# Nanobody variants against an Acinetobacter LprI-domain protein

The target was the lysozyme inhibitor LprI N-terminal domain-containing protein from Acinetobacter.

Target sequence: MLFLSISHAGNINNFRENYVNLSDAYFKSLDDQIQFEYGLKGKEKSNLEQLEAKQKECLVEKSKMNLHQLIIDRYSAYQRYMQDTDEIIQTKNEFKLNQNTAQEHYLALKNELKKTQFSC

Starting nanobody, numbered sequentially along the chain: ELQLVESGGGLVQAGGSLTVSCAASGFGSRYETVGWSRQAPGKERELVAAILLKGGTLYADTVKGRFTISRDNAKNTLYLQMNSLKPEDTAMYYCAKKHPIFSDNIVYWGQGTQVTVSG

Backbone model:
């Protein structure tokens, strides 16, 4: 069935594009957090810097949740995408457990930062 | 399994230069933060240099301007070029990598290579 073959090729290409976009956002959030924290290494944070640190953490959890949700929703596509690598990959259940932890952390931070200039 | 192997350490005179390298196998992915840390006797391990996920670099203030981190992804090799070496740079140098997508917060360390700066 030619139609089915085209649909499957489009499906994996759509996963690759989404995966790249979401992993890039997650990587940016991690790099931003590391640069912020390292720039303050050995210093006490001001009240504003404490809120900004929590915002960096919130954005890390948010972007992580978005990436993990794609992996969970499209786990078979993720496995195919990763099969050409030597990387050890987590199971779908491991991603679900990590997603639950990230969601709890995100919601707590989002609520704490609500109505501040560092909302997420 | 840990597959990080450091090399290139040795004895060098103050003011000299040295390149240390780290071969990584089994984790040759662009989805990782990689870096060098060092530990002198009786001191805590400290970050020396890192290549971040989006390609930016990070250096400890004590080495900025003197050390350069680089990576050859085709060879899965991480380098640290150390110039203008001081006796205070004497330490065991460790490479490390972290895979944020595959394993949350797991850092993989090598066995280390000794750098000794005399004079």
């Amino acid at each position: 069935m030619l139609f089915l073959s085209i649909s499957h090729a489009g499906n994996i290409n759509n996963f690759r594009e989404n995966y790249v976009n979401l992993s890039d956002a997650y990587f940016k959030s991690l790099d931003d957090q590391i640069q912020f924290e390292y720039g303050l290494k050995g210093k006490e944070k001001s009240n504003l810097e404490q809120l900004e640190a929590k915002q960096k953490e919130c954005l890390v959890e948010k972007s992580k949740m978005n990436l993990h949700q794609l992996i969970i929703d499209r786990y078979s596509a993720y496995q195919r995408y990763m099969q050409d690598t030597d990387e050890i990959i987590q199971t779908k259940n491991e991603f679900k457990l990590n997603q639950n932890t990230a969601q709890e952390h995100y919601l707590a931070l989002k609520n704490e930062l609500k109505k501040t200039q560092f909302s997420c | 399994e840990l597959q990080l192997v450091e090399s290139g350490g040795g004895l060098v005179q103050a003011g000299g230069s040295l390149t240390v390298s780290c071969a990584a196998s089994g984790f040759g992915s662009r989805y990782e933060t990689v870096g060098w840390s060092r530990q002198a006797p009786g001191k805590e391990r400290e970050l020396v240099a890192a290549i971040l996920l989006k390609g930016g670099t990070l250096y400890a203030d004590t080495v900025k301007g003197r050390f350069t981190i680089s990576r050859d992804n085709a060879k899965n090799t991480l380098y640290l070029q150390m110039n203008s070496l001081k006796p205070e740079d004497t330490a065991m140098y460790y490479c490390a990598k972290k895979h944020p997508i595959f394993s949350d917060n797991i850092v993989y360390w090598g066995q280390g290579t000794q750098v000794t700066v005399s004079g």

Every structure and outcome here was computed, and none was confirmed by experiment.

## CDR2 and its partners in CDR3

In the L53M mutant, predicted recognition of the target was poorer than in the starting design. The binder's Leu53, in CDR2, had rested against target Phe27 and Leu30 while its backbone hydrogen-bonded to target Asp31. The methionine version could not be placed reliably, so its contacts were unknown. A flexible, unbranched chain may have fitted this hydrophobic patch less snugly, and leucine stayed.

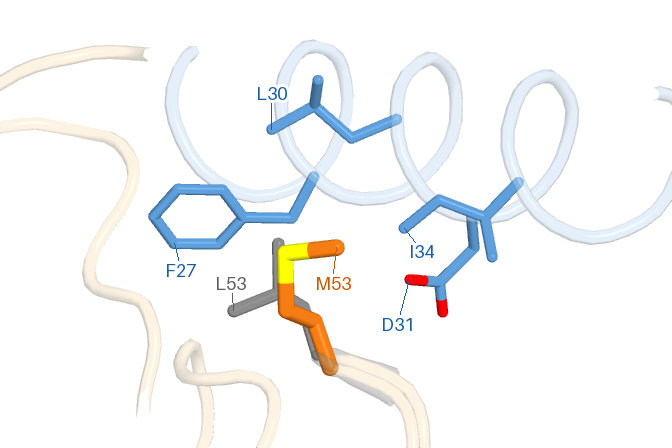
L53M beside target Phe27, Leu30, Asp31 and Ile34, with the old side chain gray, the new one orange and the target's residues blue. In every panel, a dashed line is a polar contact in that particular model; a bond that most other predictions lack is treated as absent in the text.

Taken as a pair, K54Q in CDR2 and F102R in CDR3 appeared binding-neutral in the prediction and were not kept. Binder Lys54 had formed a salt bridge with target Asp24 and contacted Phe27 and Asp31, while binder Phe102 had lain against target Met82, Glu87 and Ile89. The mutant docked differently, with Gln54 reaching target Tyr78 and Phe95 and Arg102 finding no stable partner. The tie therefore said little about the original contacts.

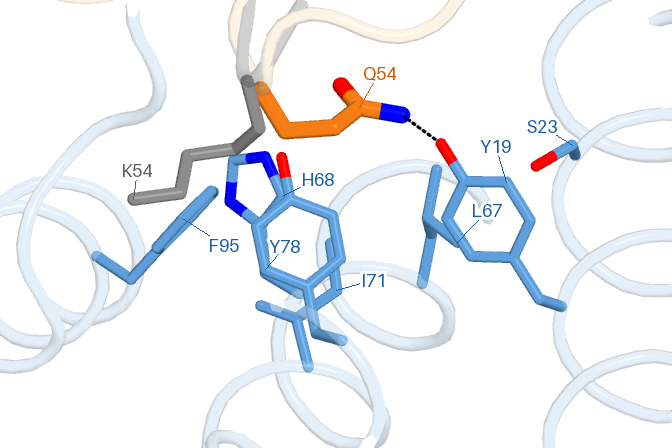
K54Q, with the old binder laid onto the new pose, near target Tyr19, Leu67, Tyr78 and Phe95.

With L58I in CDR2 and D104T in CDR3 installed, the nanobody was predicted to be an equivalent binder. Ile58 met target Tyr38 as leucine had, but uncharged Thr104 gave up the salt bridge to target Lys64. Elsewhere, binder Tyr59 gained a backbone hydrogen bond to target Tyr38, and binder Asp61 paired with target Lys41, possibly offsetting that loss. Neither swap was carried forward.

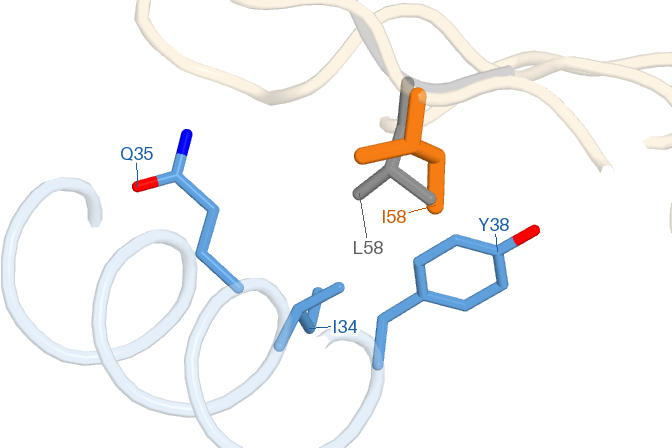
L58I beside target Ile34, Gln35 and Tyr38.

When the binder underwent L52W, its complex was expected to form less readily. Leu52 in CDR2 had nestled among target Asp31, Ile34 and Gln35, on one face of a helix. The tryptophan mutant gave no trustworthy arrangement, perhaps because the large indole ring lacked room there, and it was dropped.

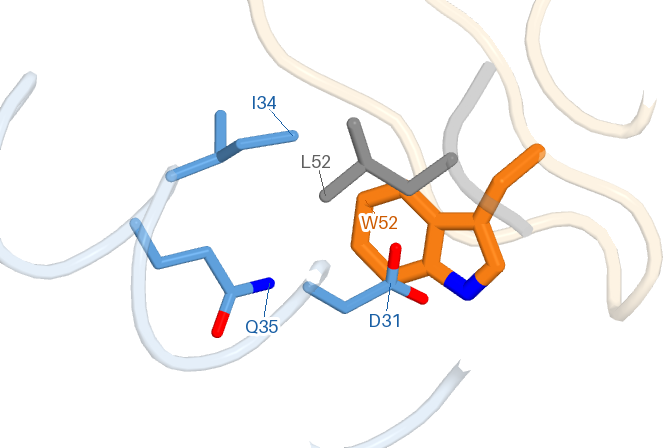
L52W laid onto the earlier design's pose, with target Asp31, Ile34 and Gln35.

L58M: modelled binding deteriorated relative to the starting design. Binder Leu58 had leaned on the ring of target Tyr38, and with methionine the docking became uncertain. Since isoleucine had preserved that contact, the site plausibly suited a compact, branched side chain better than a long, flexible one. Leucine remained.

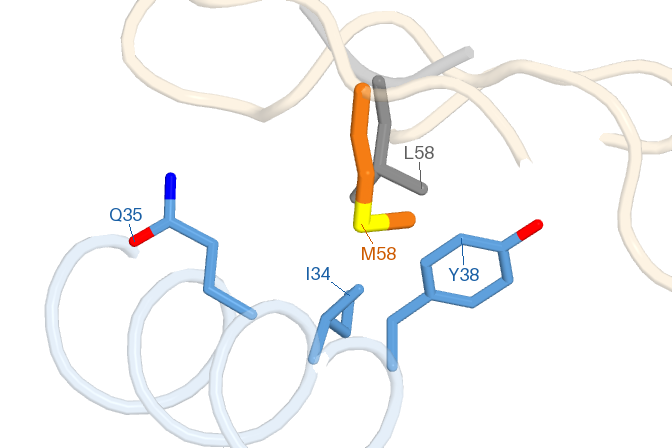
L58M near target Ile34, Gln35 and Tyr38.

In the mutant combining L52V and F102K, predicted recognition was poorer than in the starting design, so both swaps were discarded. Valine shortened the side chain that had reached target Asp31, Ile34 and Gln35, and lysine put a charge where an aromatic ring had met target Met82 and Ile89. Either could have cost hydrophobic packing, but no dependable structure emerged and their effects could not be separated.

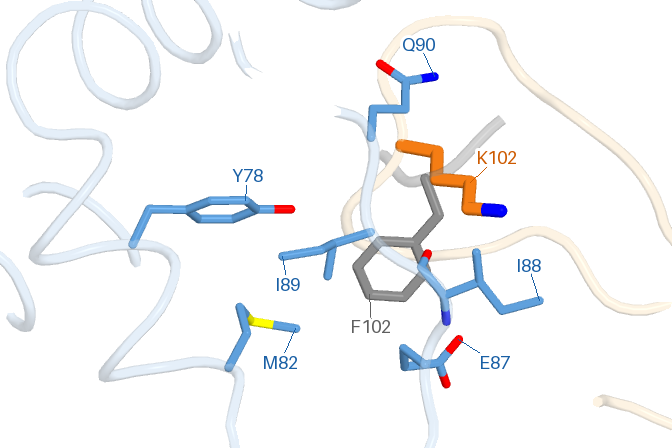
F102K among target Met82, Glu87, Ile89 and Gln90.

## CDR3 and the loops around target Phe27

Taken on its own, S103N appeared neutral for computed binding and was not retained. Ser103 in CDR3 had only grazed target Gln90, and asparagine made no lasting contact, consistent with exchanging small polar residues at the edge of an interface. A salt bridge appeared between binder Arg30 and target Asp24 without changing the outcome.

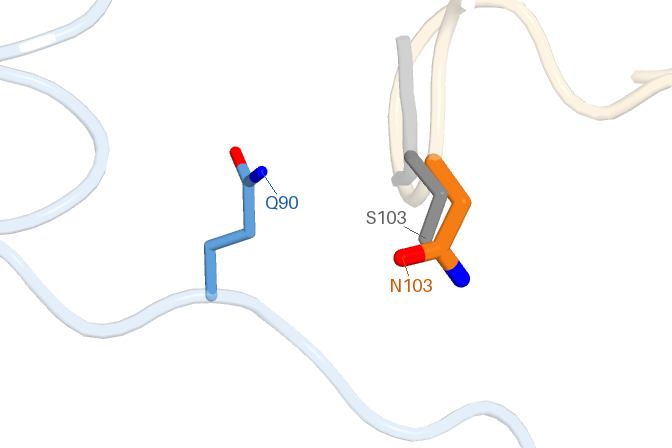
S103N next to target Gln90.

With F27M and L53K installed, the nanobody was predicted to be an inferior binder, and both were dropped. The binder's own Phe27, in CDR1, had merely brushed target Glu87, whereas Leu53 had covered target Phe27 and Leu30. Placing charged lysine on that nonpolar patch seemed the likelier problem, although the swaps came together and the mutant's placement was unresolved.

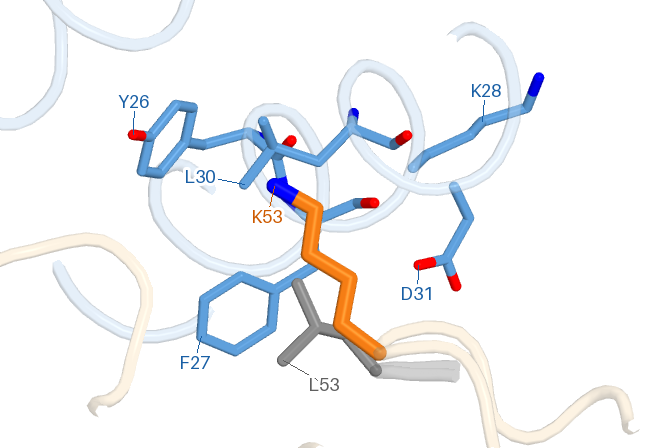
L53K laid onto the earlier design's pose, near target Phe27, Leu30 and Asp31.

When the binder underwent D104T alone, the complex was expected to form less readily. Threonine could not replace the charge that had paired binder Asp104 with target Lys64, and no convincing binding mode remained. The same swap had been tolerated alongside L58I, possibly because of the extra contacts in that mutant. Aspartate stayed.

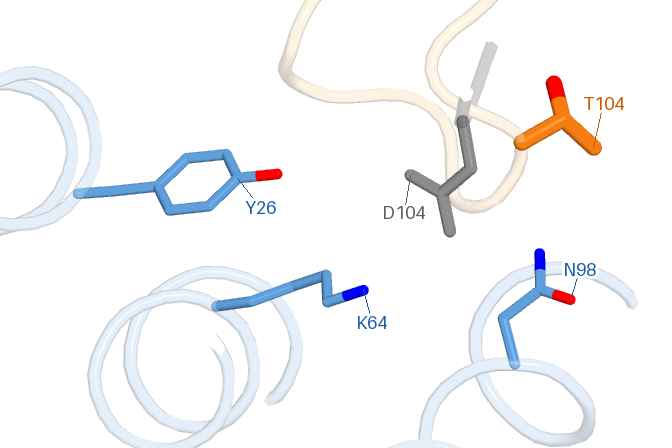
D104T with target Tyr26, Lys64 and Asn98.

I101M: predicted binding improved over the starting design, making this the best design so far. Ile101 in CDR3 had contacted target Phe27 and Leu67, while Met101 kept Leu67 and extended to target Phe95. The longer, more pliable chain probably reached further into this hydrophobic cluster. The gain came even though binder Pro100 lost contact with target Leu30, and binder Phe102 with target Glu87 and Ile89.

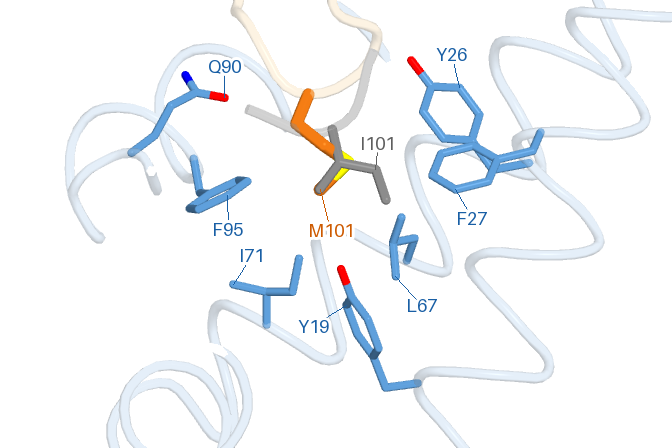
I101M among target Tyr26, Phe27, Leu67 and Phe95.

In the mutant carrying Y31F and M101H, predicted recognition was far poorer than in the best design so far. Binder Tyr31, in CDR1, had sat against target Phe27, and Met101 against target Leu67 and Phe95. One swap removed a hydroxyl, and the other brought a rigid, polar ring to a greasy site. The complex was too uncertain to show which mattered more, and neither swap was kept.

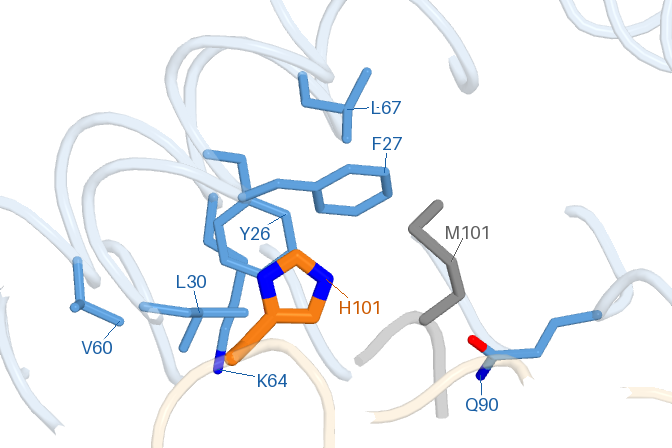
M101H laid onto the earlier design's pose, near target Tyr26, Phe27, Lys64 and Leu67.

Taken together on the Met101 background, K54Q and F102R appeared neutral for modelled binding. Gln54 lost the salt bridge to target Asp24 but kept the backbone hydrogen bond to Asp31 and lay along Phe27 and Lys28. Binder position 102 traded packing against target Gln90 for a salt bridge with Glu87, and binder Arg30 took over the pairing with target Asp24. Gains and losses may have cancelled, and the pair was set aside.

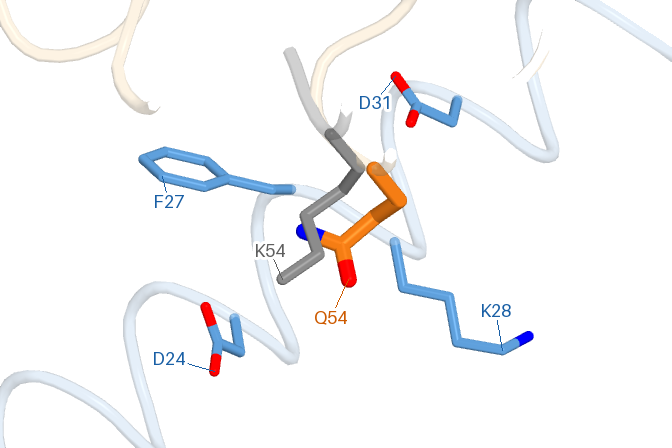
K54Q beside target Asp24, Phe27, Lys28 and Asp31.

With L53Y and K54S installed, the nanobody was predicted to bind less well than the best design so far, which stayed unchanged. Tyr53 still covered target Phe27 and Leu30. Ser54 lost lysine's packing and its bridge to target Asp24, but added a hydrogen bond to Asp31. Either the missing lysine contacts or a poorer fit of the bulky tyrosine could have been responsible.

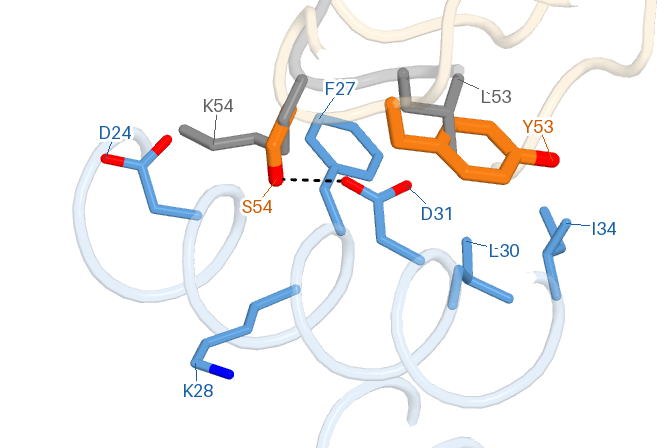
L53Y and K54S with target Asp24, Phe27, Leu30 and Asp31.

When the binder underwent P100A and F102M, both in CDR3, the complex was expected to form far more readily, and both swaps joined Met101 in the best design so far. Local contacts hardly explained so large a gain: Ala100 met target Phe27 as proline had, without the earlier backbone hydrogen bond to Tyr26, and Met102 replaced phenylalanine against target Gln90.

More changed in CDR1, where binder Arg30 engaged target Asp24 and Phe27, and binder Tyr31 hydrogen-bonded to target Tyr19. Removing a constrained proline and a bulky ring may have let the loops settle more closely onto the target, but neither swap could be credited alone.

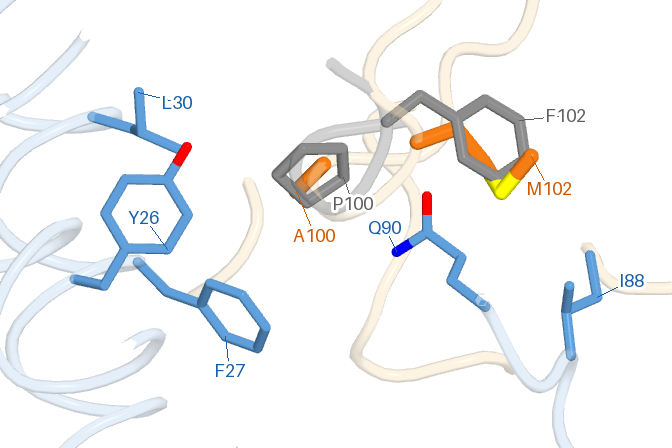
P100A and F102M near target Tyr26, Phe27, Ile88 and Gln90.

M102R: computed binding deteriorated sharply against the best design so far, and methionine stayed. Binder Met102 had rested on target Gln90, whereas the arginine mutant had no reliable placement. Arginine had been tolerated earlier, but only alongside Gln54 and Pro100, and in comparison with phenylalanine. The revised loop may have depended on a slimmer, uncharged side chain here.

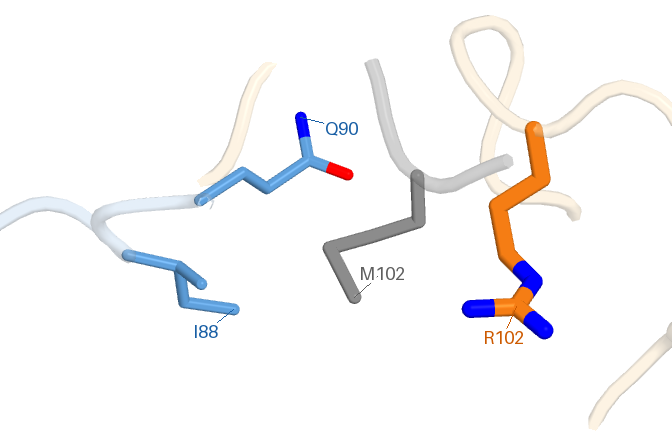
M102R laid onto the earlier design's pose, with target Ile88 and Gln90.

In the S103P mutant, predicted recognition was poorer than in the best design so far. Binder Ser103 had lightly touched target Gln90 and Asn98, proline skimmed only Gln90, and binder Glu46 gained a salt bridge to target Lys41. These contacts did not explain the decline. Since asparagine had been tolerated, proline's restriction of the backbone was a plausible cause, and serine was retained.

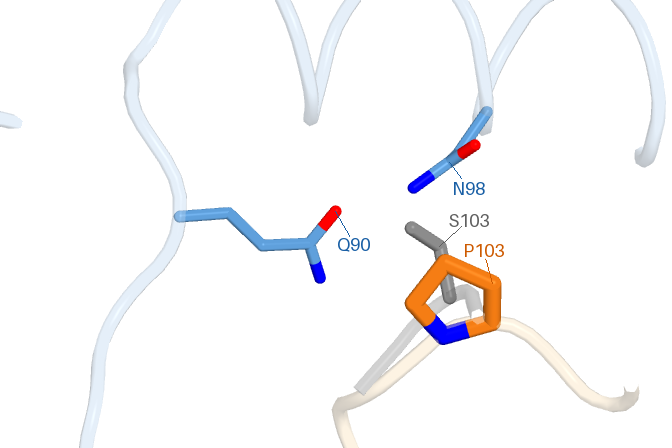
S103P beside target Gln90 and Asn98.

## CDR1 and CDR2 along the target's helical face

Taken as a pair, E32Y and T33I in CDR1 appeared to favor binding in the prediction, and both entered the best design so far. Neither original residue had held a consistent contact. Tyr32 now just reached target Glu87 and Ile88, and Ile33 grazed target Ile34, while binder Leu47 lost a backbone hydrogen bond to target Tyr38. Removing a negative charge near Glu87 or adding nonpolar surface could have helped, though such faint contacts left the cause open.

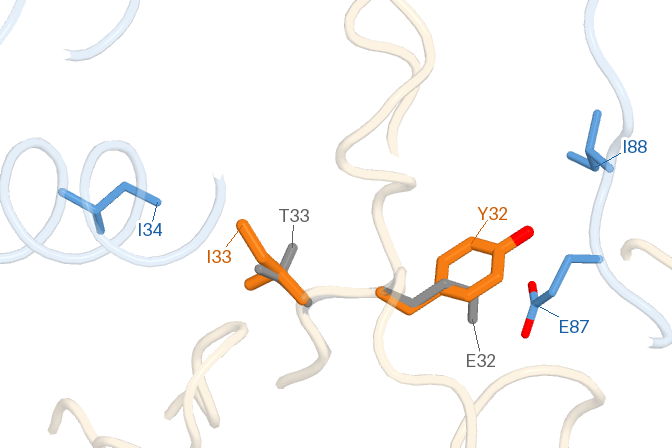
E32Y and T33I with target Ile34, Glu87 and Ile88.

With L58I installed by itself, the nanobody was predicted to bind about as well as the best design so far. Binder Leu58 had contacted target Gln35 and Tyr38, and isoleucine kept only Tyr38. This suggested that a branched hydrophobic group against the ring was sufficient. Leucine stayed.

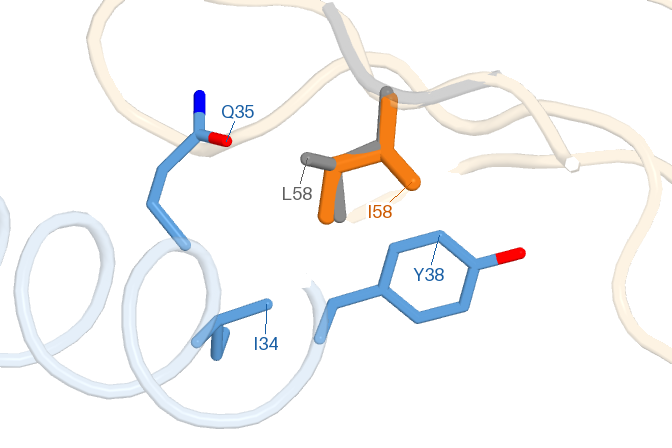
L58I next to target Ile34, Gln35 and Tyr38.

When the binder underwent K54S alone, the complex was expected to form about as readily, and the swap was not adopted. Serine gave up the salt bridge to target Asp24 and the packing along Phe27, Lys28 and Asp31, but kept the backbone hydrogen bond to Asp31 and added a side-chain one. Lysine thus seemed dispensable, which pointed to tyrosine as the liability in the earlier L53Y and K54S pair, although the backgrounds differed.

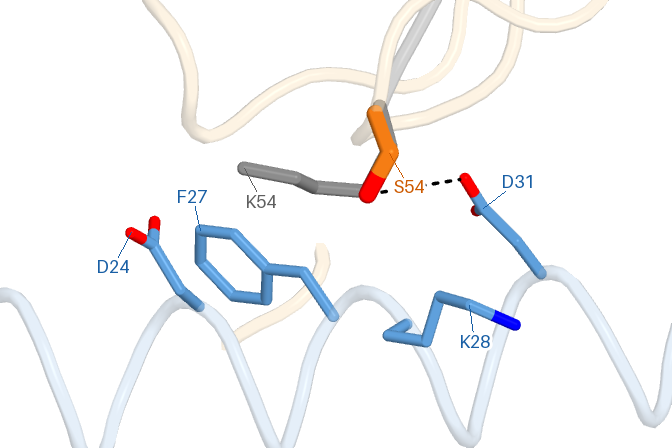
K54S beside target Asp24, Phe27, Lys28 and Asp31.

## The whole interface

The best design overall carried E32Y, T33I, P100A, I101M and F102M. It ranked far above the starting design in predicted binding, and its interface was modelled with confidence.

Final sequence: ELQLVESGGGLVQAGGSLTVSCAASGFGSRYYIVGWSRQAPGKERELVAAILLKGGTLYADTVKGRFTISRDNAKNTLYLQMNSLKPEDTAMYYCAKKHAMMSDNIVYWGQGTQVTVSG

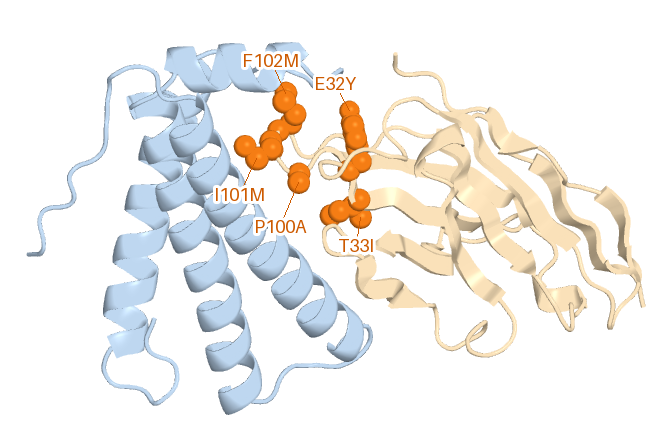
The whole final complex, with the target pale blue, the binder pale orange and the side chains that differ from the start as orange spheres.

The predictions favored a binder that surrounded target Phe27, as Arg30, Tyr31, Leu53, Lys54, Ala100 and Met101 did in this design. CDR1 added polar links around that patch, from binder Ser29 to target Glu87, Arg30 to target Ser23 and Asp24, and Tyr31 to target Tyr19. Along the helix running to target Tyr38, the preference was for medium-sized, branched hydrophobic side chains: leucine at binder positions 52 and 53, and leucine or isoleucine at 58. Binder position 54 accepted lysine, serine or, in a paired swap, glutamine, each able to keep the backbone hydrogen bond to target Asp31.

In CDR3, the predictions favored methionine at 101, reaching target Leu67 and Phe95, flanked by the combination of Ala100 and Met102. They also supported a small polar residue at 103, an aspartate at 104 on the starting background, and Tyr32 together with Ile33 in CDR1. They disfavored tryptophan at 52, methionine at 53 or 58, arginine in place of Met102, and proline at 103. Lysine or tyrosine at 53 and histidine at 101 also looked best avoided, though that evidence came only from paired swaps.